# Side-chain preferences of a minibinder against a Listeria PTS subunit IIA

A helical surface that mixes hydrocarbon side chains with polar and charged groups poses two chemical problems at once. A binder must shield the nonpolar parts from water, and it must offer new partners to any polar groups it buries along the way. The site examined here, on subunit IIA of the PTS lactose/cellobiose transporter from Listeria, presented such a mixture to an 83-residue minibinder. All structures and binding effects described here were predicted computationally, and none was measured.

Target sequence: MEGTELQSFKIISSAGDASSLFLKAVQHAEKSEFAEAEACIEQANQSLREAHHVQTSLIQEEANGSSKELSLLLIHAQDHLMNAFVYSDLVKSVLNLYKRLDEK

Starting binder sequence: SEAREIIKEMVRLVRKILRRIQESGEDDEAEAKLFPSGAVKELELNGADELAEKVREAVKNGSPEEILAAAIEALEEWLEENQ

Backbone model:
Amino acid sequence: MEGTELQSFKIISSAGDASSLFLKAVQHAEKSEFAEAEACIEQANQSLREAHHVQTSLIQEEANGSSKELSLLLIHAQDHLMNAFVYSDLVKSVLNLYKRLDEK
Amino acid sequence: SEAREIIKEMVRLVRKILRRIQESGEDDEAEAKLFPSGAVKELELNGADELAEKVREAVKNGSPEEILAAAIEALEEWLEENQ
């Protein structure tokens, strides 16, 4: 049975994967490889959804009267998740900026 | 430091997974790659790119036990260097 600690580790891994893919999308955009950038964003969003689903499961377990223990690893996992969400919000704008530069 | 405590927990958890595989004989390739992937990200966050690359290389070619052992080794090396 996976405890909160292992689920937190899963969040760190999946959110980290999303962040890395978002960064790779920016690297593609810098080279005007926009189809590749969009593919990376789609993959990043998939990993981000996976991390978010694990987080949602943890929240549901706590709401149902399960253990309320807050661990350092869970707190750290939220940091990774929030960072990935910020990248998700910004990456499309960065992509659009590079597209505009190519139109000049 | 907070980084040290996070990495100590990761070592403990990865060791728990490795021991389970060794005792049961069952491996799970998804677990063997997922948890070391988190270790890679944590090492990169702390500027330990060379250690992270060692884990990444093991993920490409290693057995489940080899991948998990590589993750433990890299995390422990970081802890030794950052006392």

In the starting model, the binder's first helix lay against a largely hydrophobic set of target residues, including L6, F9, I12 and L72. Its second helix shared part of that patch and also met target S13, D17, S20, H76 and H80. Each mutant carried one edit to the best design so far and was compared with that design.

## 1. L to T at position 45

Changing L to T at position 45, in the binder's second helix, had a negative predicted effect. L45 had only grazed target H76 and H80, yet the mutant could not be placed reliably on the target. Such light contact hardly explained the result. Threonine is smaller and less suited to a helix, so it may have weakened the binder's own structure. L45 was retained.

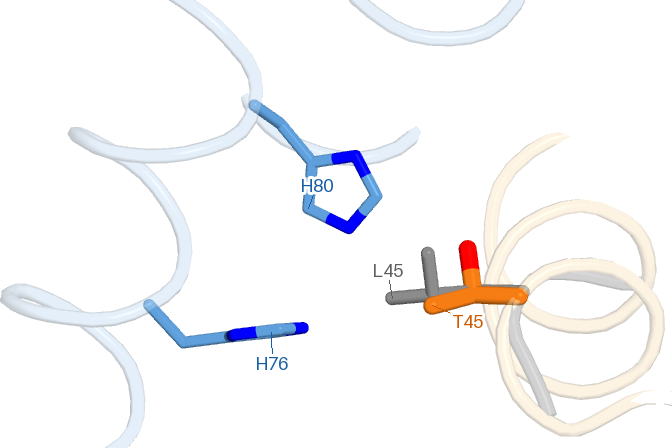
L to T at position 45, overlaid on the earlier design's pose, with the old side chain in gray, the new one in orange, and target H76 and H80 in blue. Dashes in these pictures mark polar contacts in a single prediction; the description keeps to bonds found in a majority of the models.

## 2. I to A at position 6

Predicted affinity fell with the edit of I to A at position 6. From the first helix, I6 had rested against target L72 and H76, whereas the alanine mutant's binding arrangement was uncertain. A lone methyl group was probably too short to fill that space, and the isoleucine stayed.

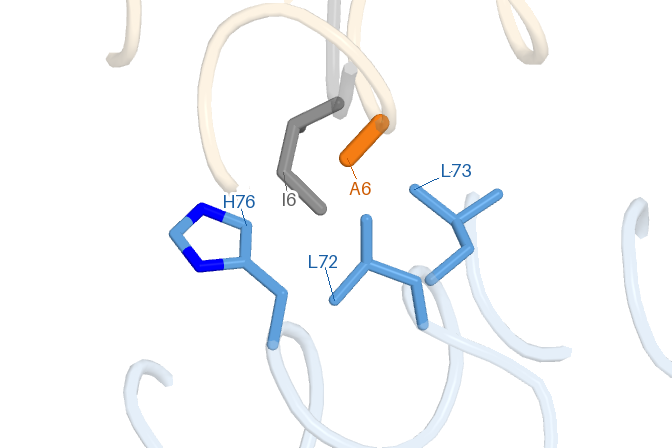
I to A at position 6, overlaid on the earlier design's pose, with target L72, L73 and H76.

## 3. E to Y at position 5

The edit of E to Y at position 5 was predicted to be tolerated, with no real gain. Both side chains reached from the first helix to target L72, although binder E2 lost its own contact with that leucine. The aromatic ring apparently offered no net advantage over the carbon stem of glutamate, and the edit was not carried forward.

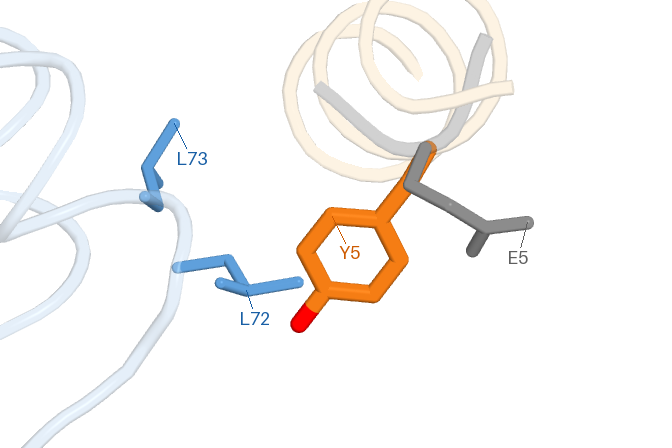
E to Y at position 5, with target L72 and L73.

## 4. F to I at position 35

The mutant with F to I at position 35 was predicted to be advantageous and became the best design so far. F35, in the second helix, had touched target L6, F9 and K10; I35 touched M1 and F9. Binder E31 and K41 gained contacts with target L6 and D17, respectively. Meanwhile, the backbones of binder L34 and G38 lost their hydrogen bonds to target S13, and binder E2 left target L72. These scattered changes suggested that the smaller hydrophobic side chain let the binder settle differently, in a fit worth more than the lost bonds.

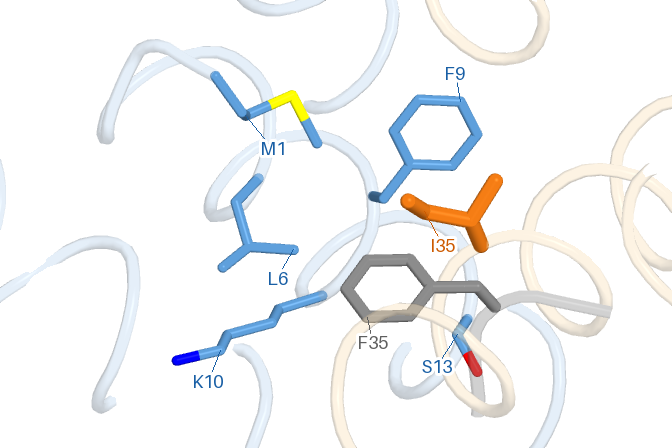
F to I at position 35, with target M1, L6, F9, K10 and S13.

## 5. M to L at position 10

With M to L at position 10, predicted affinity fell sharply. M10 had extended from the first helix into a hydrophobic cluster of target F9, I12 and L73, and no dependable bound structure emerged for the mutant. Leucine is similarly nonpolar, but its branched, shorter side chain probably could not follow the path of the flexible methionine. M10 was kept.

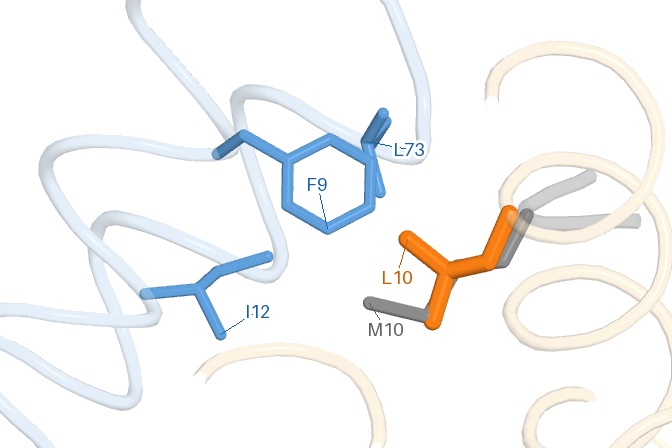
M to L at position 10, with target F9, I12 and L73.

## 6. E to W at position 42

Editing E to W at position 42 was predicted to be severely damaging. This second-helix glutamate had hydrogen-bonded to target H76 and H80 while lying against H76. With tryptophan, the binder's placement became uncertain. A carboxylate can accept hydrogen bonds from two histidines, whereas the bulky indole has no equivalent acceptors and may also have crowded them. The edit was dropped.

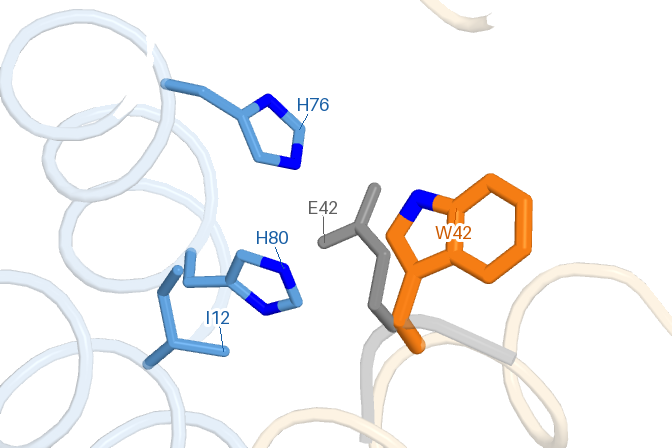
E to W at position 42, overlaid on the earlier design's pose, with target I12, H76 and H80.

## 7. I to E at position 17

The predicted effect of I to E at position 17 was strongly positive. In the best design so far, this first-helix isoleucine had lain against target M1. Glutamate preserved that contact and added a hydrogen bond to the M1 backbone, although the salt bridge between binder R12 and target E5 disappeared. A polar side chain plausibly suited the exposed backbone at the start of the target chain better than a pure hydrocarbon did. E17 was carried forward alongside I35.

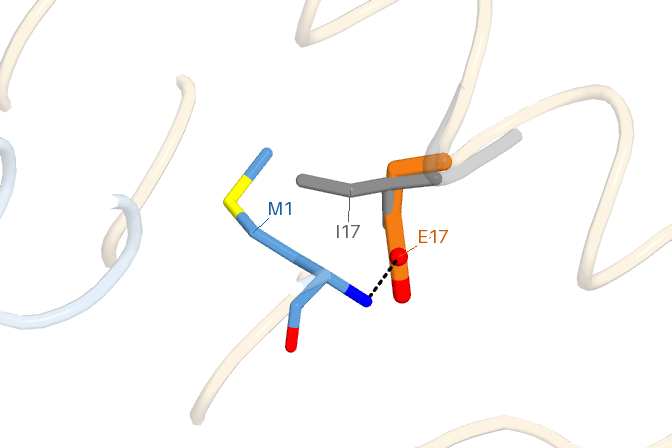
I to E at position 17, with target M1.

## 8. I to V at position 6

Predicted affinity held about level after I to V at position 6. Valine maintained the contacts that isoleucine had made with target L72 and H76. Taken with the alanine mutant, this suggested that the position could spare one carbon if a hydrophobic side chain branched near the backbone remained. The best design so far kept I6.

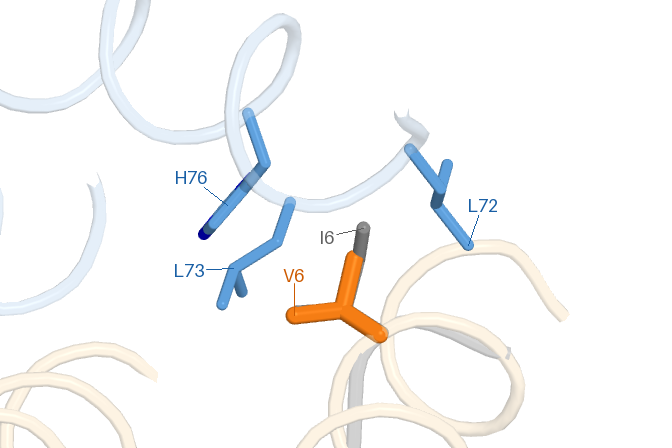
I to V at position 6, with target L72, L73 and H76.

## 9. L to A at position 13

The edit of L to A at position 13 was neutral in the prediction. L13, in the first helix, had contacted target E5 and F9, while alanine reached only F9. Binder V14 gained a contact with target F9, and binder E9 met target L73 but also approached the like-charged target E5. The neighbours' new packing may have offset the lost bulk. The edit was not adopted.

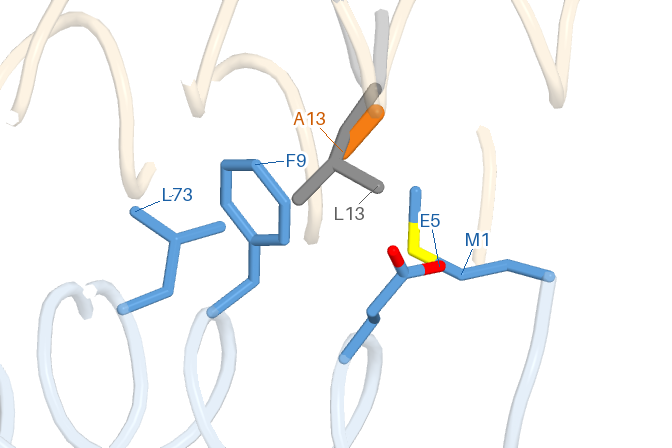
L to A at position 13, with target M1, E5, F9 and L73.

## 10. G to H at position 38

Changing G to H at position 38 had a strongly negative predicted effect. The glycine, in the second helix, had made only glancing contact with target F9, I12 and S13, and the mutant lacked a well-defined bound position. Having no side chain probably allowed the helix to approach closely here, leaving no room for an imidazole ring. G38 remained.

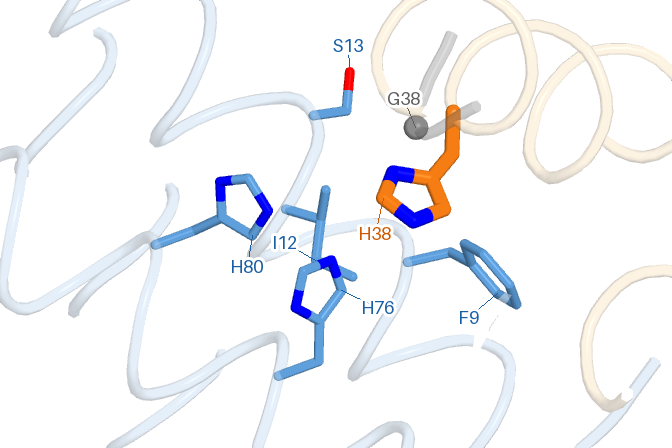
G to H at position 38, with target F9, I12, S13, H76 and H80.

## 11. I to L at position 6

For I to L at position 6, predicted affinity fell steeply. Leucine still met target L72 and H76 and even added L73, but binder M10 lost its contact with target I12. Binder E2 also moved away from the like-charged target D79, which evidently did not compensate. Leucine branches one carbon farther out than isoleucine and valine, and that shape may have disturbed the neighbouring methionine. The mutant was set aside.

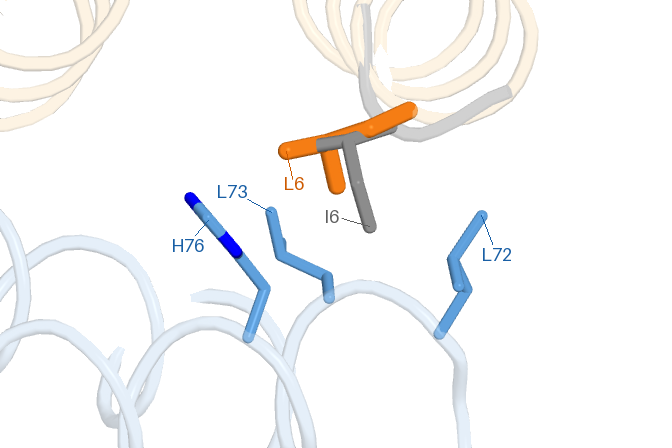
I to L at position 6, with target L72, L73 and H76.

## 12. P to G at position 36

After P to G at position 36, predicted affinity rose. Neither residue made a persistent contact with the target, so the contacts did not explain the gain. Proline lacks the backbone NH used in helical hydrogen bonding and restricts backbone geometry; removing it may have relaxed the second helix beside binder I35. G36 joined E17 and I35 in the best design so far.

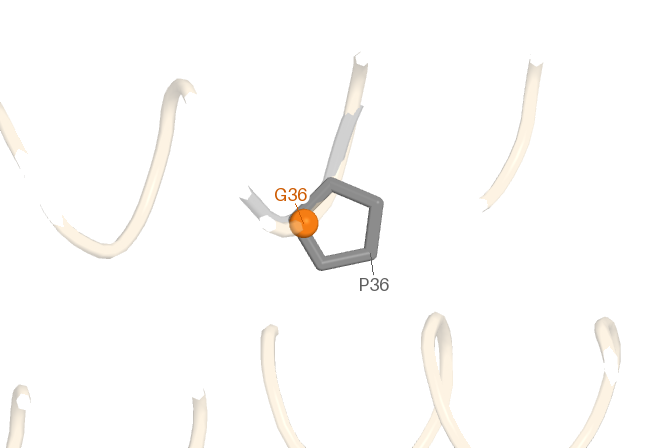
P to G at position 36, with no target residue near enough to be drawn.

## 13. R to I at position 15

The edit of R to I at position 15 was predicted to be highly damaging. R15, in the first helix, had no lasting contact with the target, yet the mutant could not be positioned with confidence. No lost interface contact accounted for this. Exchanging a charged, helix-favouring residue for a branched hydrophobic one may have disturbed the binder's fold. Arginine was retained.

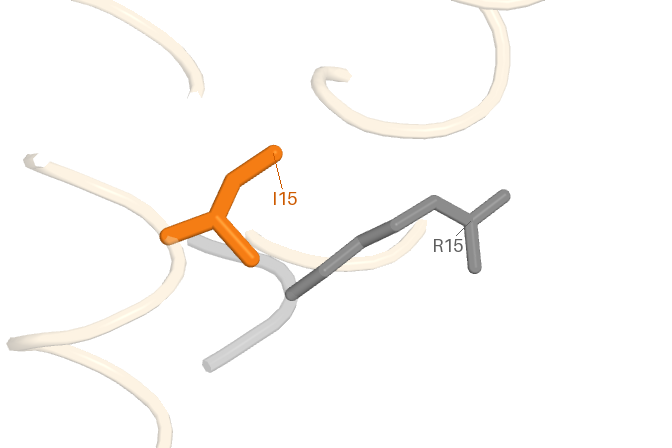
R to I at position 15, with no target residue near enough to be drawn.

## 14. K to H at position 41

Editing K to H at position 41 left predicted affinity essentially unchanged. From the second helix, K41 had lain along target S13, G16 and D17, forming a salt bridge with D17 and a hydrogen bond with S20. Histidine still touched S13 and G16 and hydrogen-bonded to both the backbone and side chain of D17. Binder S37 gained a hydrogen bond to target S13, while binder L34 lost contact with target L6. One polar network seemed to substitute for another, and K41 stayed.

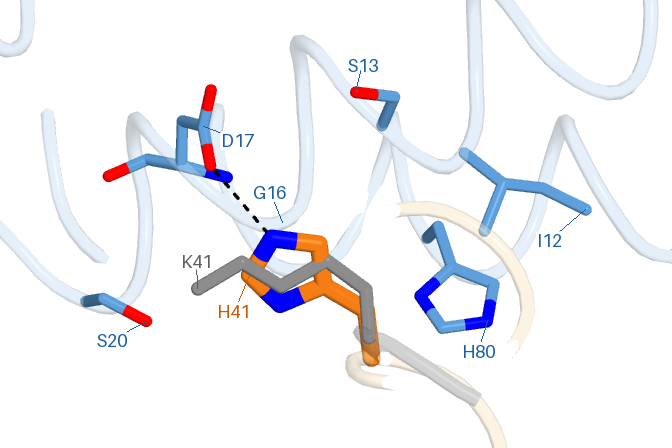
K to H at position 41, with target I12, S13, G16, D17, S20 and H80.

## 15. E to D at position 31

The mutant with E to D at position 31 showed no appreciable change in predicted affinity. Both acidic residues reached from the second helix to target L6, suggesting that this contact did not need glutamate's extra methylene group. The edit was not taken forward.

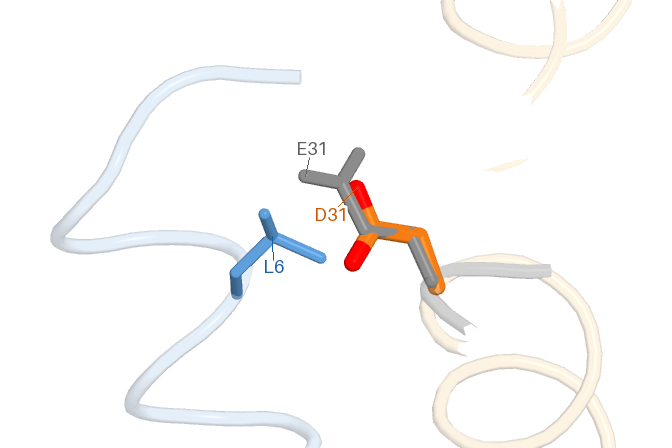
E to D at position 31, with target L6.

## 16. I to V at position 35

Changing I to V at position 35 was predicted to be tolerated. Valine contacted target M1 and F9, just as isoleucine had. Together with the earlier replacement of phenylalanine, this implied that a compact aliphatic side chain suited the position, with some latitude in length. I35 was kept, since valine brought no clear benefit.

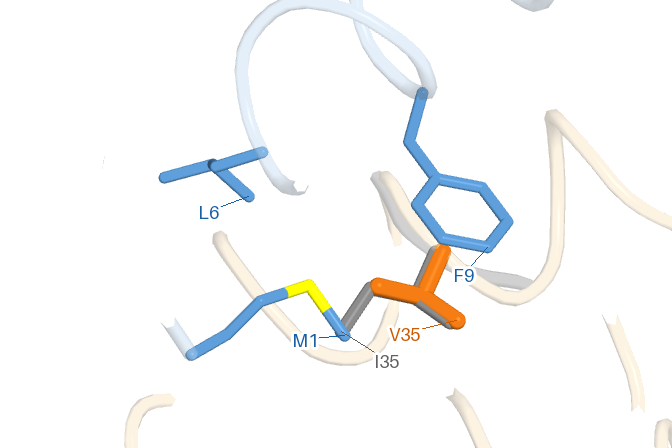
I to V at position 35, with target M1, L6 and F9.

## 17. E to L at position 42

The predicted effect of E to L at position 42 was strongly negative. Leucine's side chain could not reproduce glutamate's hydrogen bonds to target H76 and H80, and the mutant gave no trustworthy model of the complex. Because both leucine and the much larger tryptophan fared badly, the loss of polar partners was a likelier common cause than bulk alone. E42 was retained.

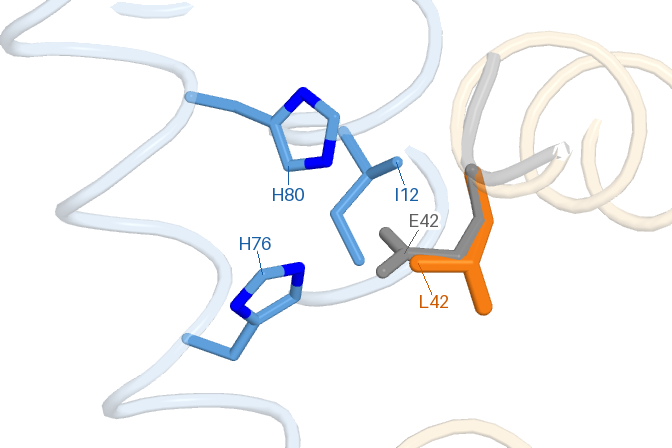
E to L at position 42, overlaid on the earlier design's pose, with target I12, H76 and H80.

## The resulting design

The best design overall combined three edits: F to I at position 35, I to E at position 17, and P to G at position 36. Its predicted binding was far better than that of the starting design, and its interface was modelled with confidence.

Final binder sequence: SEAREIIKEMVRLVRKELRRIQESGEDDEAEAKLIGSGAVKELELNGADELAEKVREAVKNGSPEEILAAAIEALEEWLEENQ

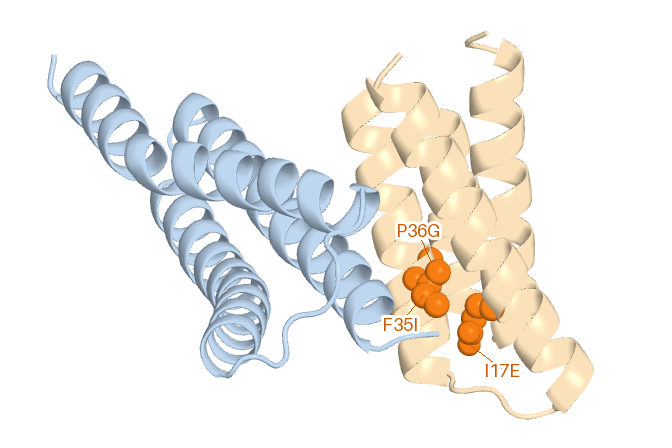
The whole final complex, with the target in pale blue, the binder in pale orange, and side chains that differ from the start as orange spheres.

## What the predictions favoured at this site

On the hydrophobic part of the site, the predictions favoured particular shapes. These were isoleucine or valine at binder position 6 against target L72 and H76, methionine at position 10 among target F9, I12 and L73, and isoleucine or valine at position 35 against target M1 and F9. Alanine at position 6, leucine at 6 or 10, and phenylalanine at 35 were all less favourable despite being nonpolar.

The target's polar groups were best served by hydrogen-bonding partners: glutamate at binder position 42 for target H76 and H80, glutamate at 17 for the target M1 backbone, and lysine or histidine at 41 for target D17. Binder positions 5, 13 and 31 each tolerated the one alternative tried.

The predictions argued against hydrophobic replacements for binder E42 and against a bulky residue in place of G38. They also favoured keeping binder R15 and L45 and using glycine rather than proline at position 36. These last three positions made little or no contact with the target, and may have mattered by supporting the helices that carried the interface.